Designing a minibinder against a Streptomyces response regulator

The surface that the binder covers on this Streptomyces response regulator, a transcription factor, is made of parts of two helices, neighbouring loops and a cluster of acidic side chains. Hydrophobic residues and accessible backbone lie between its charged patches.

Target sequence: MRVLLIEDDDRVAGPLAEGLSRFGFVVEHARTGAAGLAAPEPEMVLLDLGLPDMDGIDVCRDLRGRSDVPIIMITARDDELDRVVGLELGADDYLSKPFGVRELVARIRAVTRRTRHSIAAAGAAGPRSSGSVGR

Starting binder: GLEGLVKEFNYLIPAFKAGTDKEKKKLAPKIDVVFHALKAELEKLIAEEKAKNSPLAAVLEEILDDAFNAFFYVLTYMQAYERRNN

The 86-residue binder meets this surface mainly with its third helix. All structures and binding effects here come from computation, and none has been measured. Each trial swaps binder residues in the baseline, the best design so far.

Trial 1. Q: What does H36→Y/N69→D/L75→I do to the starting binder? A: Predicted affinity is higher, and this becomes the baseline. I75 keeps leucine's contacts with target V12 and P15 and also reaches L16. D69, like asparagine, sits against target G100, V101 and R102 and hydrogen-bonds to the backbone of the latter two. Y36, in helix 2, grazes target P15, where histidine had no steady contact. This trial alone cannot apportion the credit.

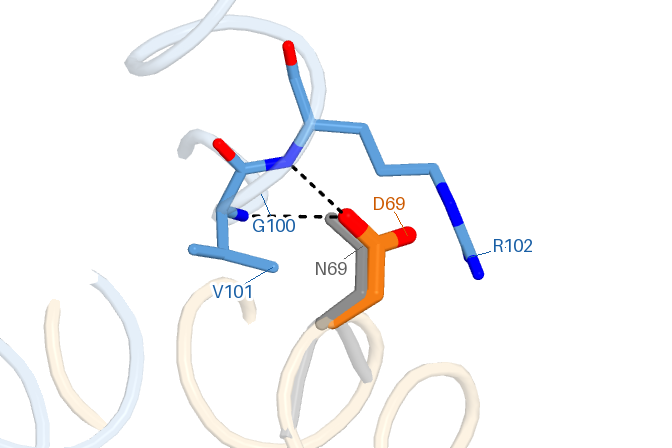
N69→D beside target G100, V101 and R102, with the old side chain gray, the new one orange and target residues blue. The close-ups each come from a single predicted structure, whose polar contacts are dashed; the description keeps to bonds found in a majority of the models.

Trial 2. Q: What happens with I75→L alone? A: The modelled interaction gets weaker, so isoleucine stays. Leucine still lies against target V12 and P15 but loses L16, while binder F72 loses target G19. Isoleucine, which branches closer to the backbone, seems to fit this hydrophobic patch better in the current baseline.

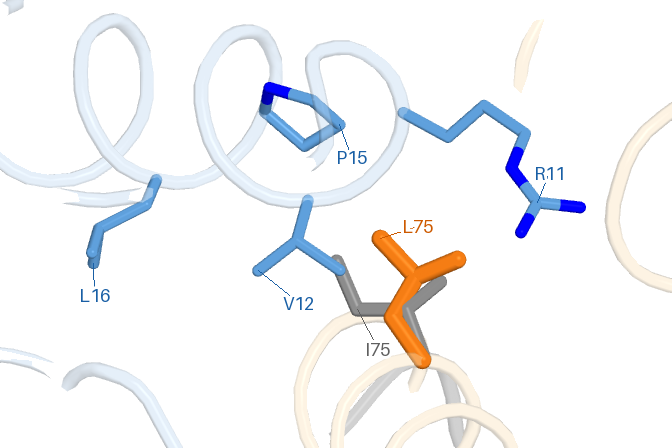
I75→L with target R11, V12, P15 and L16.

Trial 3. Q: How does Q79→I fare? A: Predicted affinity is much lower, and the swap is dropped. Glutamine hydrogen-bonds to target E7 and K97 while touching V12. Isoleucine rests against target R11 and V12 but cannot make those bonds, and contacts shift around binder positions 69, 72 and 73. Depriving two charged groups of a polar partner probably explains the loss.

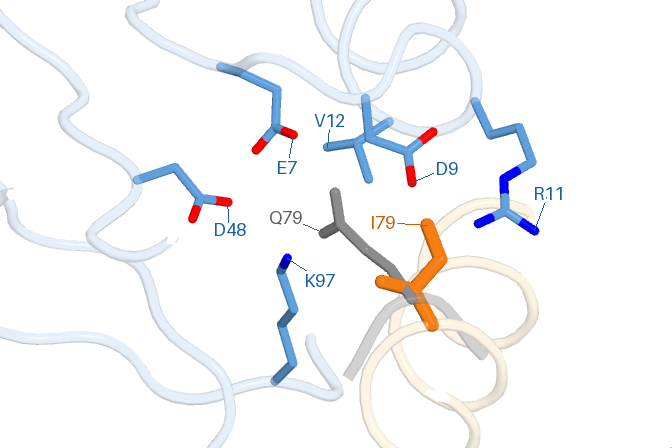
Q79→I among target E7, R11, V12 and K97.

Trial 4. Q: What comes of E43→L/F72→Y/Y73→K? A: The baseline stands, because the modelled interaction gets weaker. L43 removes a negative charge near target E18 but only brushes E18 and R22. Y72 gains target V12 while giving up phenylalanine's contacts with P15 and G19. K73 lies against target F99 and G100, without tyrosine's packing on P98 or its backbone hydrogen bond to F99. Either aromatic position could be responsible, though no swap is isolated.

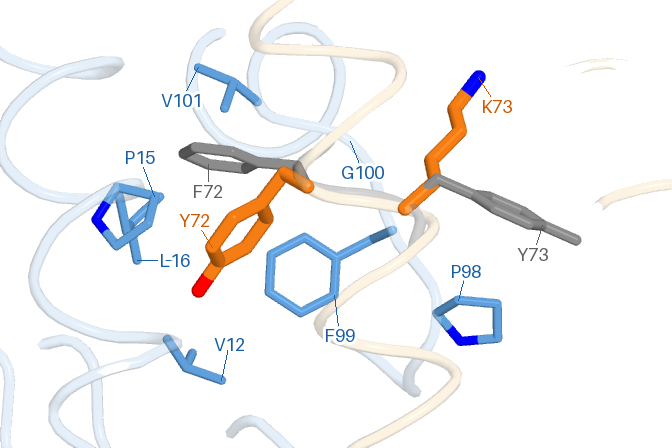
F72→Y/Y73→K with target V12, P15, L16 and P98 through V101.

Trial 5. Q: Where does K7→E/V33→K/D65→N take the design? A: To higher predicted affinity, and all three swaps are kept. Binder positions 7 and 33, in helices 1 and 2, have no steady target contact before or after. N65 replaces aspartate's salt bridge to target R22 with a hydrogen bond and adds packing against F23. That is the visible change, but it need not be the cause.

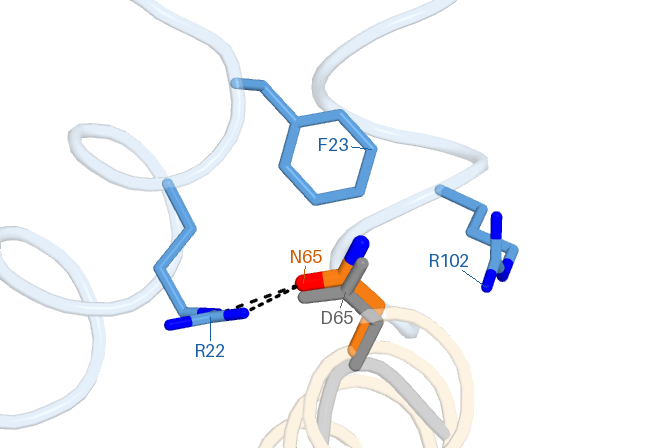
D65→N near target R22, F23 and R102.

Trial 6. Q: How does the interface respond to D66→I/D69→F/T76→V? A: The modelled interaction gets much weaker, and the set is discarded. I66 loses aspartate's salt bridge to target R102. F69 reaches target F23 but forfeits the hydrogen bonds to the V101 and R102 backbone. V76 adds target P98 but lacks threonine's bond to the F99 backbone. Binder E61 and E62 also lose their salt bridges to target R22 and R102. The added hydrophobic contact apparently cannot repay so much lost polar bonding.

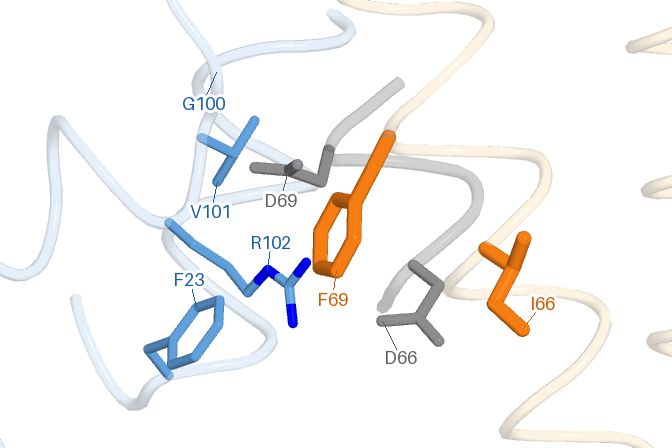
D69→F/D66→I with target F23, G100, V101 and R102.

Trial 7. Q: What is the effect of Y73→H? A: Predicted affinity is far lower, so tyrosine remains. Histidine preserves both the packing on target P98 and the backbone hydrogen bond to F99. Nearby, binder F72 loses target G19 and binder I75 loses target L16. The smaller ring may seat the helix differently, but the contacts do not explain so large a drop.

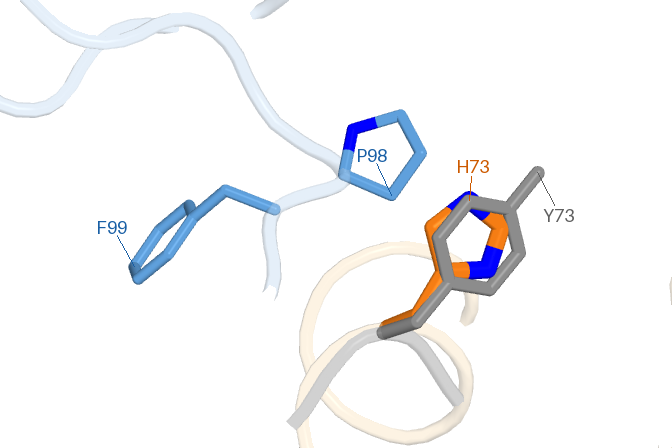
Y73→H beside target P98 and F99.

Trial 8. Q: What follows from F72→V? A: The modelled interaction gets stronger, giving a new baseline. Valine keeps phenylalanine's contacts with target P15, L16, F99, G100 and V101, losing G19. Binder F68, Y73 and I75 pick up target P15, F99 and V12 respectively, although I75 loses L16 and D69 no longer packs against V101. A compact side chain may let the neighbouring residues settle more comfortably than a ring does.

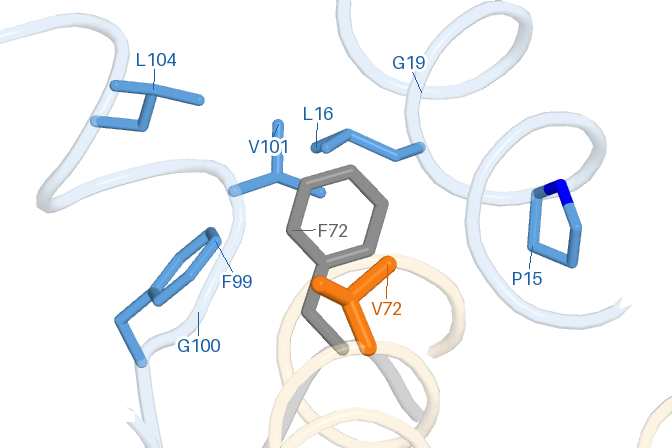
F72→V with target P15, L16, G19, F99, G100 and V101.

Trial 9. Q: What does K44→R/N65→D/I75→L bring? A: Predicted affinity is about the same, and the baseline is retained. Binder position 44 stays clear of the target. D65 turns the hydrogen bond to target R22 into a salt bridge and still touches F23. L75 covers target V12 and P15, just as isoleucine now does. With no L16 contact left to lose, the choice at 75 may matter less than in trial 2.

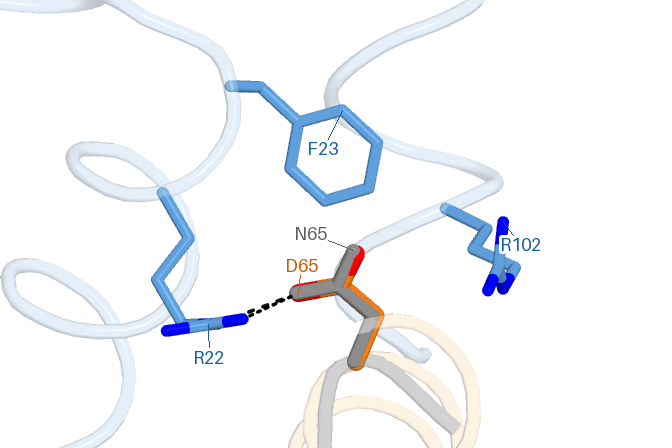
N65→D next to target R22, F23 and R102.

Trial 10. Q: What about D69→N/A70→G/I75→L? A: The modelled interaction holds steady, and nothing is carried forward. N69 reproduces aspartate's hydrogen bonds to the backbone of target V101 and R102. Position 70 has no steady contact either way, and L75 keeps target V12 and P15. A short hydrogen-bonding side chain at 69 appears to matter more than its charge.

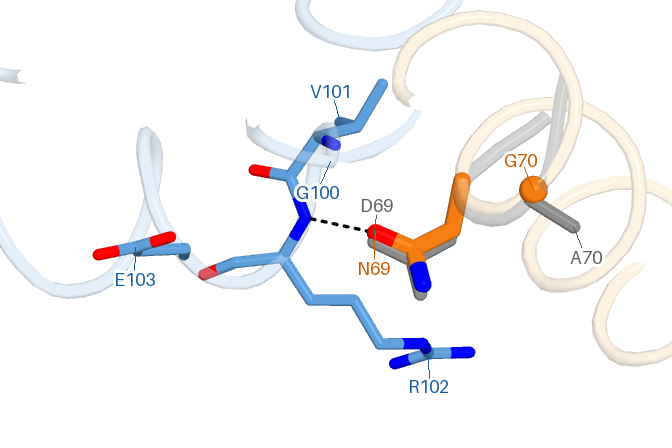
D69→N/A70→G near target G100 through E103.

Trial 11. Q: How does E61→D compare with the baseline? A: Predicted affinity is essentially unchanged, so glutamate stays. Aspartate makes the same salt bridge and backbone hydrogen bond with target R22. Arginine's long, flexible side chain can presumably meet either acid.

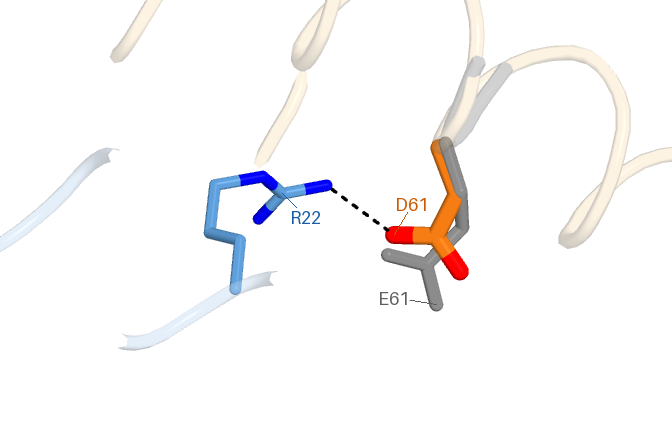
E61→D with target R22.

Trial 12. Q: What results from E61→D/E62→Q/I75→V? A: The modelled interaction is comparable, and the baseline holds. D61 keeps the bonds to target R22. Q62 gives up glutamate's salt bridge and only skims target R102, but binder D69 forms its own bridge to that arginine, perhaps compensating. The smaller V75 retains target V12 and loses P15, while binder N65 loses target F23.

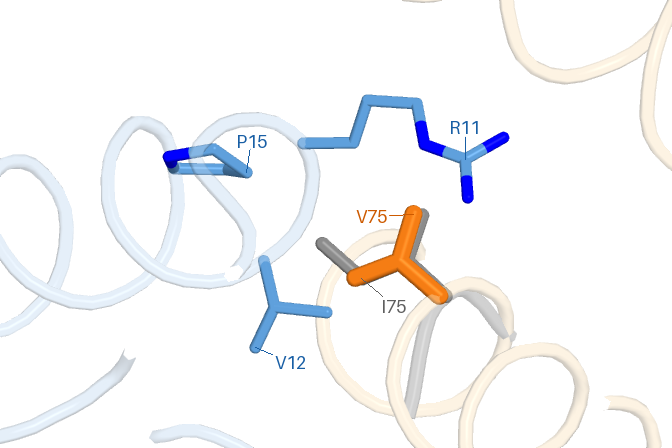
I75→V with target R11, V12 and P15.

Trial 13. Q: What does R84→L do near the end of helix 3? A: It leaves predicted affinity about level and is not adopted. Arginine has no steady target contact, whereas leucine rests on target A76. This small contact at the rim seems to add little.

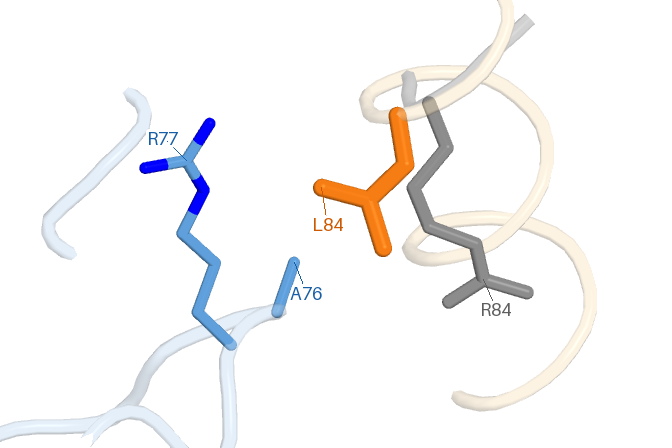
R84→L near target A76 and R77.

Trial 14. Q: How does D69→W turn out? A: The modelled interaction gets far weaker, and aspartate is kept. Tryptophan lies against target F23, V101 and R102 but loses G100 and the hydrogen bonds to the backbone. Binder E62 and D66 lose their salt bridges to target R102, and binder V72 loses target G100. As with phenylalanine in trial 6, a bulky ring probably crowds a spot suited to a small hydrogen-bond acceptor.

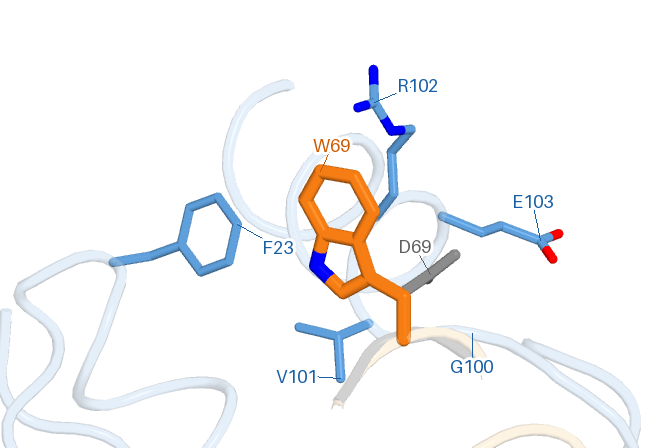
D69→W with target F23 and G100 through E103.

Trial 15. Q: What happens under N65→D/I75→L/T76→L? A: Predicted affinity shows no clear change, so the baseline continues. D65 forms a salt bridge to target R22, and L75 retains target V12 and P15. L76 loses threonine's hydrogen bond to the target F99 backbone but adds V12 and P98 to its contacts with K97 and F99. Binder V72 loses target F99 and G100. Leucine's wider packing may offset the missing bond.

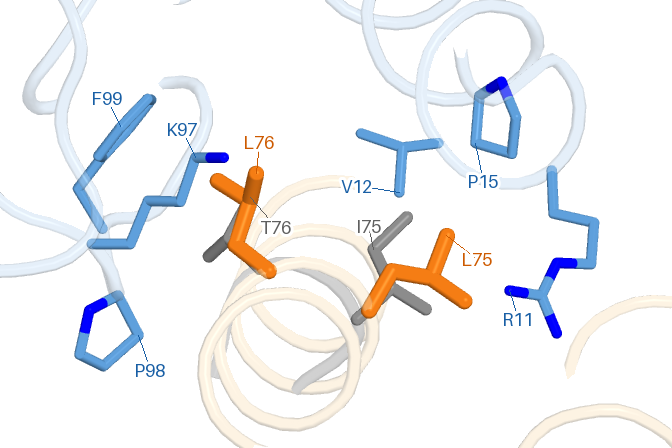
T76→L/I75→L with target V12, P15, K97, P98 and F99.

Trial 16. Q: What does N65→D do by itself? A: The modelled interaction is much the same, and asparagine stays. Aspartate trades the hydrogen bond to target R22 for a salt bridge and loses F23. Either residue appears to serve in this baseline, which cautions against crediting position 65 for the gain in trial 5.

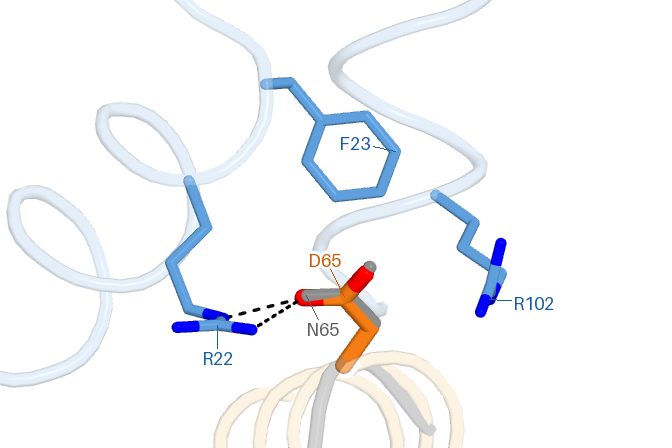
N65→D alongside target R22, F23 and R102.

The best design is the one from trial 8, carrying K7→E/V33→K/H36→Y/D65→N/N69→D/F72→V/L75→I. Its predicted affinity is far higher than the starting binder's, and its interface is modelled with confidence.

Final binder: GLEGLVEEFNYLIPAFKAGTDKEKKKLAPKIDKVFYALKAELEKLIAEEKAKNSPLAAVLEEILNDAFDAFVYVITYMQAYERRNN

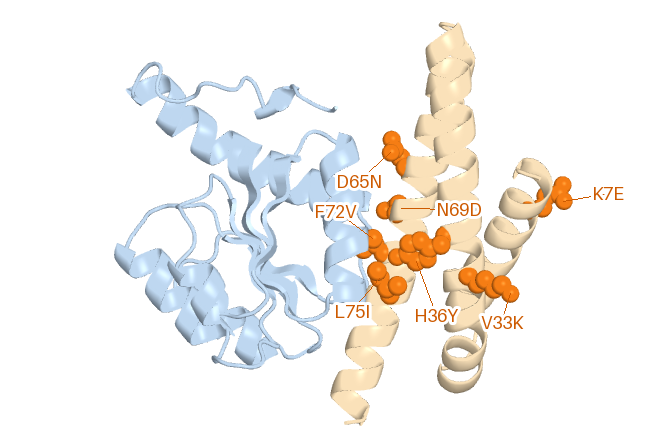
The whole final complex, with the target pale blue, the binder pale orange and side chains that differ from the start as orange spheres.

For this target, the predictions favor a helix with compact hydrophobic residues at its centre: valine at binder position 72, against target P15, L16 and F99 through V101, and an aliphatic residue such as isoleucine at 75, over target V12 and P15. They also favor aspartate or asparagine at 69 for the target V101 and R102 backbone, tyrosine at 73 against target P98 and F99, and glutamine at 79 between target E7 and K97.

Around this core, acids at binder 61, 62 and 66 meet target R22 and R102, and 65 accepts asparagine or aspartate. Binder F68 and F71 cover target P15, and binder R83 pairs with target E7, D8 and D48, though these positions were never varied. The predictions argue against large rings at 69, histidine at 73, isoleucine at 79 and giving up several polar bonds at once for hydrophobic contact.